The target was the RNA-binding protein SAMN04488025_12223 from Bacillota, with this sequence: MSYEKVKEAKSLLIGTKQTKKAIEQGKVQEVVVAQDADQHVISPVISMCRNRGIAVTYVDSMKELGKACGIEVGAATAAILKE

The starting binder was an antibody Fv: VH: QVQLQQSGPRLVRPSQTLSLTCAISGDSVTNSRASWNWIRQSPSRGLEWLGYTLLNDEWFNDYAVSVKSRITVNPDTSRNQFTLQLNSVTPEDTALYYCARVDSSGKIDYWGQGTLVTVSS VL: QSALTQPASVSGSPGQSITISCTGTSSNIGLFNLVSWYQQHPDKAPKVLLYYVSKRASGVSSRFSGSKSGNTASLTISGLQAEDQADYHCSSLDSKEPFVFGGGTKLTVL

In silico complex, binder last:
């Protein structure tokens, strides 16, 4: 599944506030979202991506997404930035 | 206990704007762990999610593809309410309209009493 | 024209088990585990039974269970009782919007 996209990303933002800001700035290539996250945390990110044609990939676990991002906490979203 | 109380007209003429209000007690429209939704139900189409508003750092809205061009959902923090406006209605908008809360797990856990809106000449 | 397909009606006798299907696509049920089921008695608002495919909402009997496989979610009601006679609605997260619903299934208990 798509945890490998996160692990292989050269430039990554973690967290929904930074992700939303980067989406607005046009810096985001793709966003990875954990399905078990608080739905009201991830819903704005998903909708912003949809409205801008940014690819969204869904994974099952905040815990595993956090590990893929190289952090010791779970992650609700990870933004893969444009090169 | 969360309660959602709806108000608004039951008859609307074609081409006019349908406006409904949902008053919240036992919770706040600014609760970041909830979203405030409108859902309608008709015999021919069943349940149909229309849109929501939620506060997550900023106010955010999302709307169903089928009504996106005609719908607005707004919070009113001073009255602890949220509203539906659906523009340019046709008889196909005749339905039982519900306001609803969705919790952080994505379930629709509280519903208003419903308002049957007829769009007719 | 519902995004998710449910049978229009299902019937069963008291004590039997019945299953209601809800078929979507790879853009909703096939992709997401955010699948819920709602019970609606006449002239009442719907009430959530299950969420996240199989988790029961508070106070919901263990006679209600859920599963999914591929693009199809299923609600199973065991030990059918007269009060189970109602309409049942499925919902799913969709790639285009937060909720899509099935057309509903009328369960008749004979």
């Amino acid at each position: 599944m798509s945890y490998e996209k996160v692990k292989e990303a050269k430039s990554l933002l973690i967290g929904t506030k930074q992700t939303k800001k980067a989406i607005e700035q046009g810096k985001v290539q793709e966003v990875v979202v954990a399905q078990d996250a608080d739905q009201h945390v991830i819903s704005p990110v998903i909708s912003m991506c949809r409205n801008r044609g940014i690819a969204v990939t869904y994974v099952d676990s905040m815990k595993e997404l956090g590990k893929a991002c190289g952090i010791e906490v779970g992650a609700a979203t990870a933004a893969i930035l444009k090169e | 206990q969360v309660q959602l109380q709806q108000s608004g007209p039951r008859l609307v003429r074609p081409s006019q704007t349908l406006s409904l209000t949902c008053a919240i007690s036992g919770d706040s429209v600014t609760n970041s762990r909830a979203s405030w939704n409108w859902i309608r139900q008709s015999p021919s189409r069943g349940l149909e999610w229309l849109g929501y508003t939620l506060l997550n750092d900023e106010w955010f809205n999302d709307y169903a593809v089928s009504v996106k061009s005609r719908i607005t959902v707004n919070p009113d923090t001073s009255r602890n309410q949220f509203t539906l406006q659906l523009n340019s209605v046709t008889p196909e908008d005749t339905a039982l309209y519900y306001c609803a809360r969705v919790d952080s797990s994505g379930k629709i856990d509280y519903w208003g009493q419903g308002t049957l809106v007829t769009v007719s000449s | 024209q519902s995004a998710l397909t449910q049978p229009a009606s299902v019937s069963g006798s008291p004590g039997q088990s019945i299953t209601i299907s809800c078929t979507g696509t790879s853009s909703n049920i096939g992709l997401f585990n955010l699948v819920s089921w709602y019970q609606q008695h006449p002239d009442k608002a719907p009430k959530v039974l299950l969420y996240y495919v199989s988790k029961r909402a508070s106070g919901v009997s263990s006679r209600f269970s859920g599963s999914k496989s591929g693009n199809t979610a299923s609600l199973t009601i065991s030990g059918l009782q007269a009060e189970d006679q109602a309409d049942y609605h499925c919902s799913s997260l969709d790639s285009k919007e937060p909720f899509v619903f099935g057309g509903g299934t009328k369960l008749t208990v004979l």

The site centred on a target helix carrying Q39, H40, S43, P44, S47, M48, R50 and N51. Around it lay the loop residues Q35 and D38, the strand residue Y58, and the helical residues K17, K20 and E24.

Binder residues are labelled VH or VL and numbered sequentially along each chain; unlabelled residues belong to the target. All structures and outcomes came from computational prediction, and none was measured.

## Mutant 1: VH 54

Changing L to M at VH position 54 weakened the predicted interaction. Both side chains rested on H40 and P44 from CDR-H2, but H40 exchanged its contacts with VH S35 and VH V102 for others. Branched leucine may have seated this histidine better than flexible methionine did.

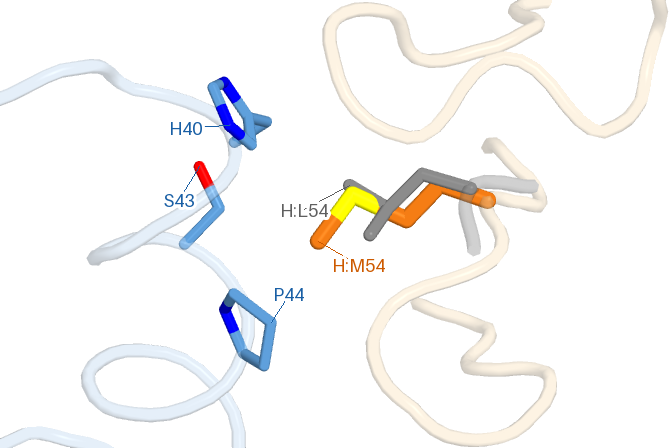
L to M at VH position 54 beside H40, S43 and P44, with the old side chain gray, the new one orange and target residues blue. In every panel, a dashed line is a polar contact in that particular model; the text counts only contacts that most of the models share.

## Mutant 2: VH 33 and VL 33

Built from the starting design with R to L at VH position 33 and N to G at VL position 33, this mutant was a far weaker predicted binder. VH R33 had formed a salt bridge with D38, and VL N33 a backbone hydrogen bond with Q35. Leucine cannot pair with a charge, but the mutant could not be placed reliably, so the cause remained open.

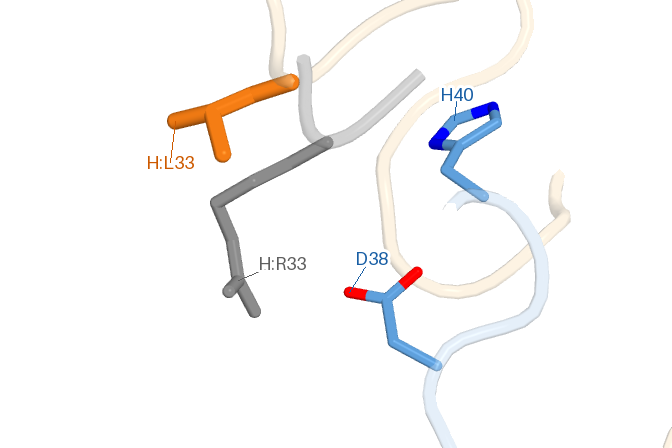
R to L at VH position 33, with D38 and H40.

## Mutant 3: VH 56, VH 60 and VL 31

With N to L at VH position 56, F to V at VH position 60 and L to G at VL position 31, the Fv was expected to bind far less tightly. Originally, VH N56 hydrogen-bonded to K20 and H40, VH F60 covered P44, S47 and M48, and VL L31 made a backbone hydrogen bond with Q35. No trustworthy complex emerged, though shrinking the aromatic side chain plausibly cost nonpolar packing.

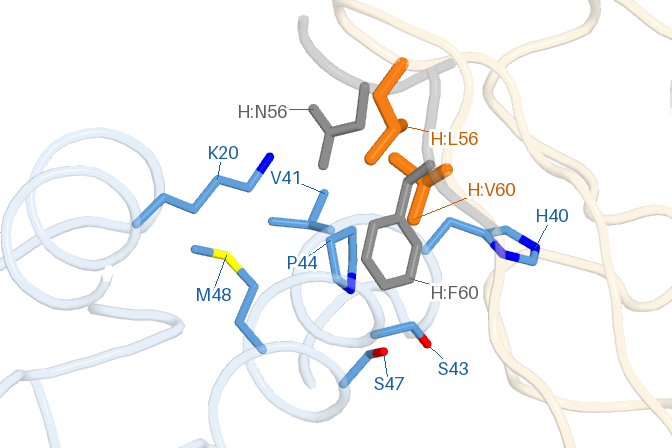
N to L at VH position 56 and F to V at VH position 60, with K20, H40, P44, S47 and M48.

## Mutant 4: VH 56, 60 and 104

For the VH substitutions N to V at position 56, F to E at position 60 and S to Y at position 104, the computed result was a large loss of binding. VH V56 lost the asparagine's hydrogen bonds, VH E60 retained only P44, and VH Y104 kept the backbone bond to Q39. A carboxylate probably suited the P44 and M48 patch poorly, although its effect was not isolated.

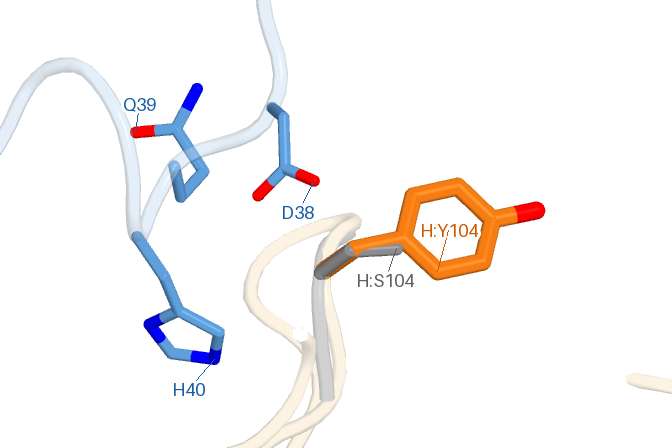
S to Y at VH position 104, with D38, Q39 and H40.

## Mutant 5: VH 32 and 54

Judged against the starting design, S to N at VH position 32 with L to T at VH position 54 gave a looser modelled hold. VH N32 gained a backbone hydrogen bond with H40, but VH T54 left P44 and only grazed H40. As with methionine, VH S35 and VH V102 lost H40, again suggesting that leucine's shape mattered.

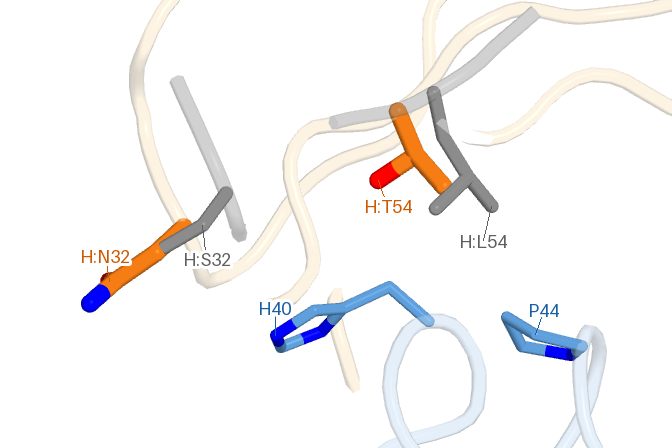
L to T at VH position 54 and S to N at VH position 32, with H40 and P44.

## Mutant 6: VH 34 and VL 95

Next came A to T at VH position 34 and S to Y at VL position 95. The prediction was reduced binding. These positions remained marginal neighbours of H40 and R50 respectively, and the tyrosine also brushed V56. The contacts did not explain the loss.

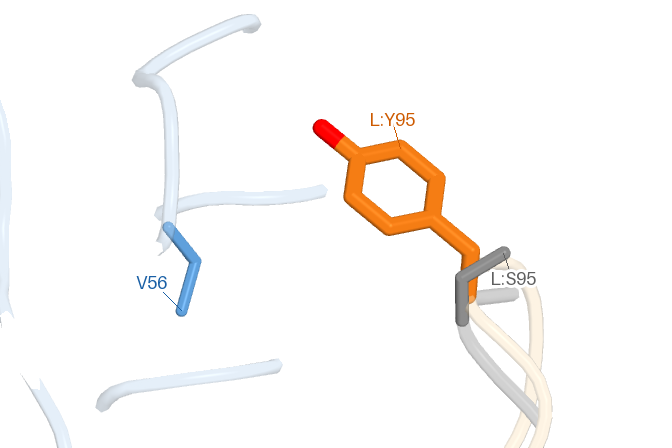
S to Y at VL position 95, with V56.

## Mutant 7: VH 103 and VL 33

Together, D to Y at VH position 103 and N to D at VL position 33 greatly weakened the predicted interaction. The old residues had made backbone hydrogen bonds with H40 and Q35 respectively. Added bulk or altered charge might have disturbed these loops, but the mutant's placement was too uncertain to tell.

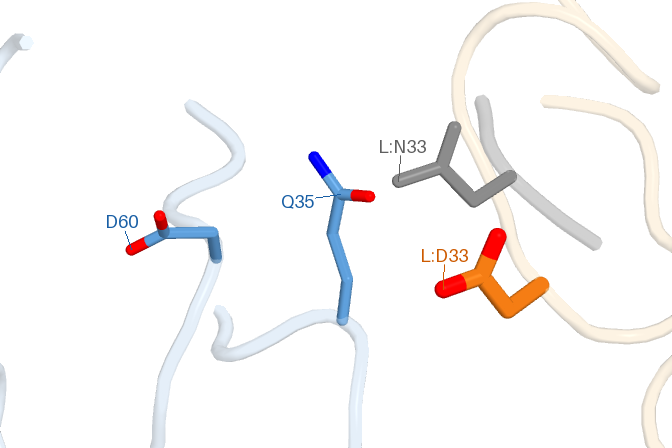
N to D at VL position 33, with Q35 and D60.

## Mutant 8: VH 105

The mutant with S to K at VH position 105, still built from the starting design, was predicted to be neither stronger nor weaker. Serine had skimmed Q39 from CDR-H3, whereas lysine formed a salt bridge with D38. Contacts with H40 were lost elsewhere, perhaps offsetting it; exposed salt bridges also often contribute little because water competes for both charges.

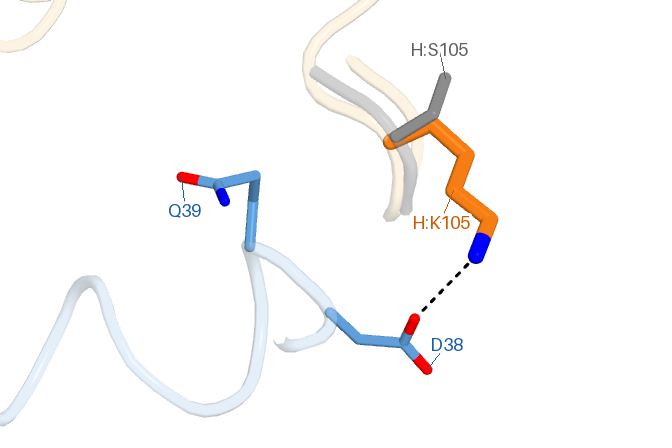
S to K at VH position 105, with D38 and Q39.

## Mutant 9: VL 95

With S to E at VL position 95, the Fv was expected to bind about as well as before. A glancing contact between this CDR-L3 position and R50 became a backbone hydrogen bond, but the opposite charges formed no salt bridge.

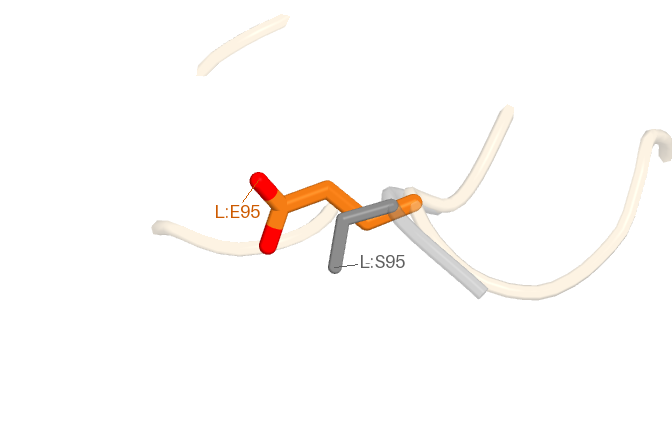
S to E at VL position 95, with no target residue near enough to show.

## Mutant 10: VL 32

For F to I at VL position 32, the computed result was a gain in binding. Both side chains lay against Y58 from CDR-L1, but now VL Y52 also packed against Q35 and VL L93 against Y58. The smaller isoleucine may have let its neighbours settle closer. This became the best design so far.

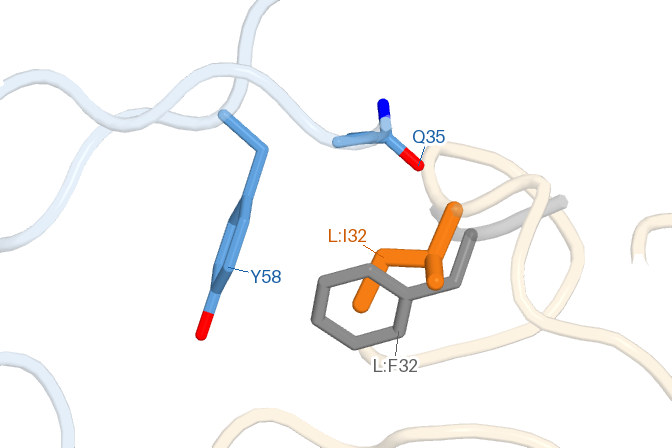
F to I at VL position 32, with Q35 and Y58.

## Mutant 11: VL 93

Against that new best, L to Y at VL position 93 left the modelled hold neither firmer nor looser. Tyrosine kept Y58 and reached I46, while VH S104 lost its packing against D38, possibly an even trade.

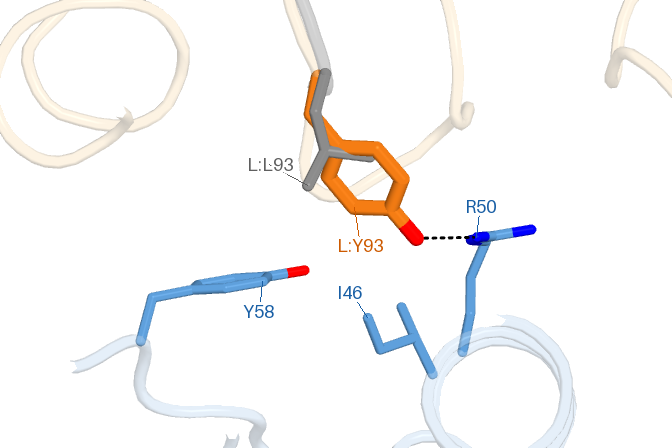
L to Y at VL position 93, with I46, R50 and Y58.

## Mutant 12: VH 104

The next substitution was S to H at VH position 104, and predicted binding was essentially unchanged. Histidine lost a backbone hydrogen bond with H40 but preserved the packing against D38 and the bond to Q39. That bond joined backbone to backbone and so did not require serine's side chain.

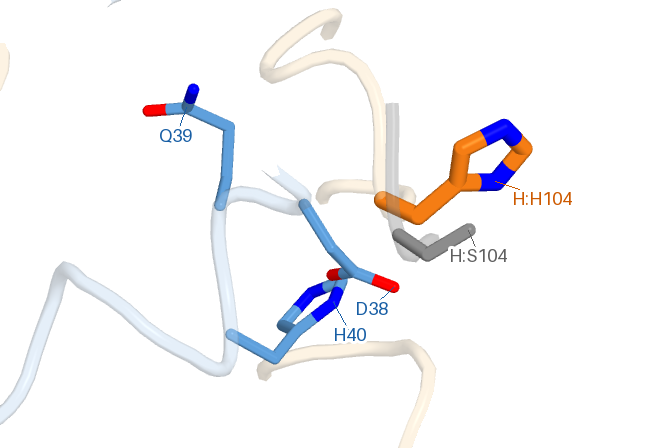
S to H at VH position 104, with D38, Q39 and H40.

## Mutant 13: VL 32

Changing I to L at VL position 32 left the predicted interaction about the same. Both isomers packed against Y58, suggesting that moderate aliphatic size mattered more than the branch point. Isoleucine was retained.

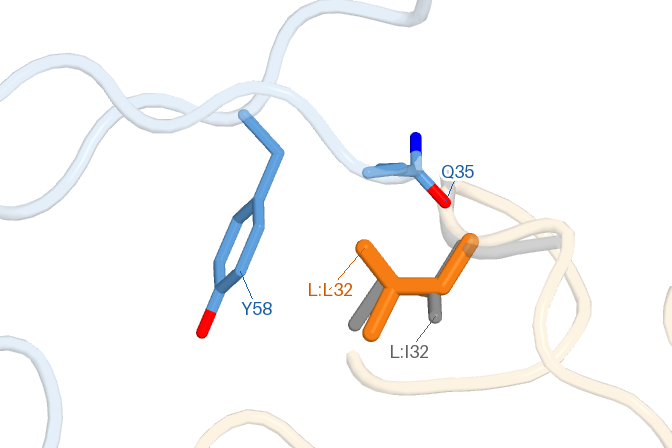
I to L at VL position 32, with Q35 and Y58.

## Mutant 14: VH 31, VH 105 and VL 93

Adding N to S at VH position 31, S to E at VH position 105 and L to Y at VL position 93 to the best design so far produced a stronger predicted binder. VH S31 made a backbone hydrogen bond with H40 where asparagine had had no stable contact. VL Y93 traded packing against Y58 for a hydrogen bond to Q39, which VH E105, like the serine, only brushed.

Elsewhere, VH S32 engaged H40 and VH Y52 engaged S43, while VH F60 lost S47 and VH D103 lost its bond to H40. The VL tyrosine alone had been neutral, so the gain probably needed at least one VH substitution. All three were carried forward.

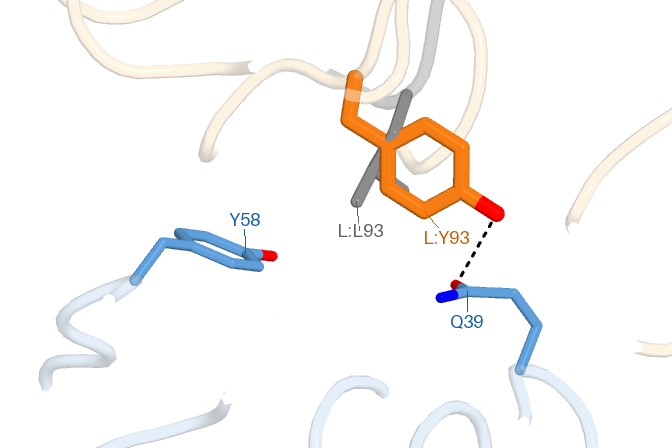
L to Y at VL position 93, with Q39 and Y58.

## Mutant 15: VH 55 and VL 95

With L to Y at VH position 55 and S to A at VL position 95, the Fv was expected to bind more tightly than the best design so far. VH Y55 kept a backbone hydrogen bond with H40, and VL A95 stayed at the fringe of R50. VH N56 lost a hydrogen bond to H40 and VL Y52 left Q35, so the contacts did not account for the gain. Both substitutions were kept.

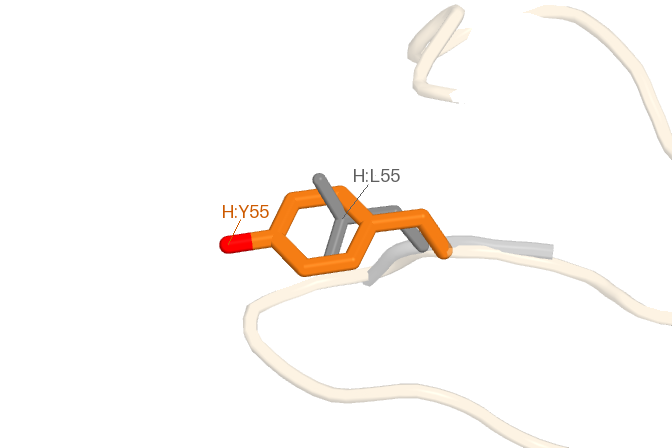
L to Y at VH position 55, with no target residue near enough to show.

## Mutant 16: VH 55, VH 104 and VL 31

For Y back to L at VH position 55, S to Y at VH position 104 and L to Y at VL position 31, the computed result was a large loss of binding. VH L55 lost H40, VH Y104 added packing against D38, and VL Y31 lay on Y58 instead of M1 and Q35. VH Y52 also released S43, hinting that the bulky new rings shifted the interface.

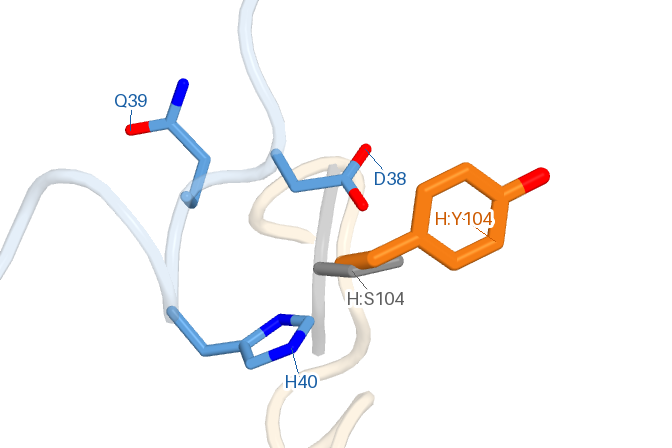
S to Y at VH position 104, with D38, Q39 and H40.

## Mutant 17: VH 32, 57 and 104

Judged against the best design so far, the VH substitutions S to V at position 32, D to W at position 57 and S to T at position 104 gave a far looser modelled hold. VH T104 added packing against D38 and H40, while VH W57 lacked even aspartate's faint contact with K17. VH V32 lost the backbone hydrogen bond with H40, and VH S31 and VH L54 lost H40 too. Disruption around that histidine was a plausible cause.

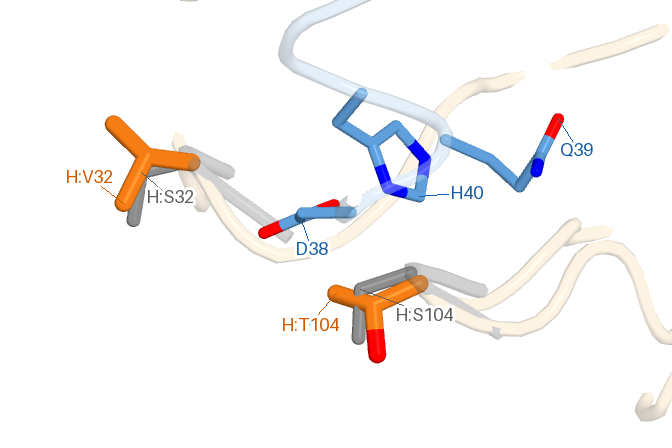
S to T at VH position 104 and S to V at VH position 32, with D38, Q39 and H40.

## Mutant 18: VH 33, 52 and 57

This mutant combined R to I at VH position 33, Y to T at VH position 52 and D to Y at VH position 57. The prediction was sharply reduced binding. VH R33 and VH D57 had only grazed the target, whereas VH Y52 had packed against S43 and hydrogen-bonded to S43 and S47. Threonine probably lacked that reach, but no dependable complex was available to confirm it.

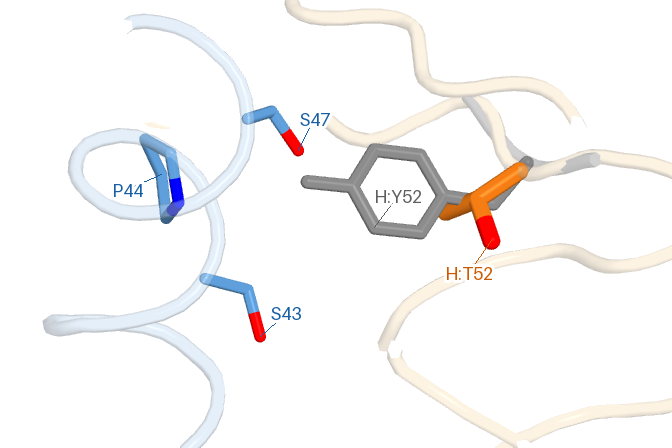
Y to T at VH position 52, laid onto the earlier design's pose, with S43, P44 and S47.

## The resulting design

Mutant 15 was the best overall and was predicted to bind far better than the start, with a confidently modelled interface. It carried the new residues VH S31, VH Y55, VH E105, VL I32, VL Y93 and VL A95.

Its sequence was: VH: QVQLQQSGPRLVRPSQTLSLTCAISGDSVTSSRASWNWIRQSPSRGLEWLGYTLYNDEWFNDYAVSVKSRITVNPDTSRNQFTLQLNSVTPEDTALYYCARVDSEGKIDYWGQGTLVTVSS VL: QSALTQPASVSGSPGQSITISCTGTSSNIGLINLVSWYQQHPDKAPKVLLYYVSKRASGVSSRFSGSKSGNTASLTISGLQAEDQADYHCSSYDAKEPFVFGGGTKLTVL

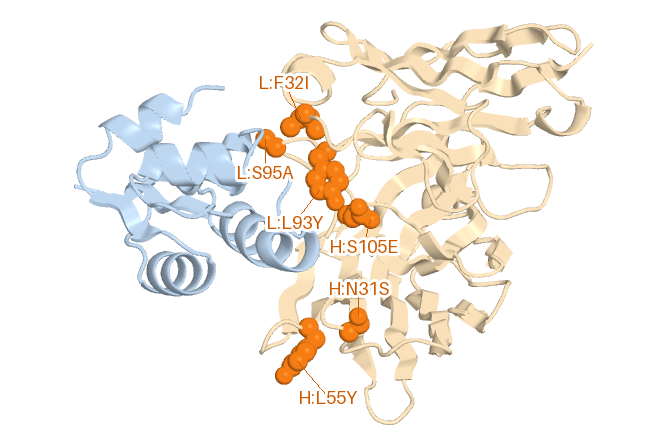
The final complex, with the target pale blue, the binder pale orange and side chains that differ from the start as orange spheres.

## What the target wanted

The predictions favored surrounding H40 with backbone hydrogen bonds from VH positions 31, 32, 34 and 55, with small residues at the first three and leucine at VH position 54. Along the helix, they favored keeping aromatic VH Y52 against S43 and S47 and VH F60 over P44 and M48, although these were changed only in combinations. The charged framework residues VH D62 and VH K68, never varied, met R50 and N51. At Y58, the preference was for isoleucine or leucine over phenylalanine at VL position 32.

The predictions disfavored methionine at VH position 54, as well as combinations that enlarged VH position 32 or 34, removed those VH aromatics, replaced VH R33 or VL N33, or put tyrosine at VH position 104. An added salt bridge or packing contact was not enough by itself to improve predicted binding.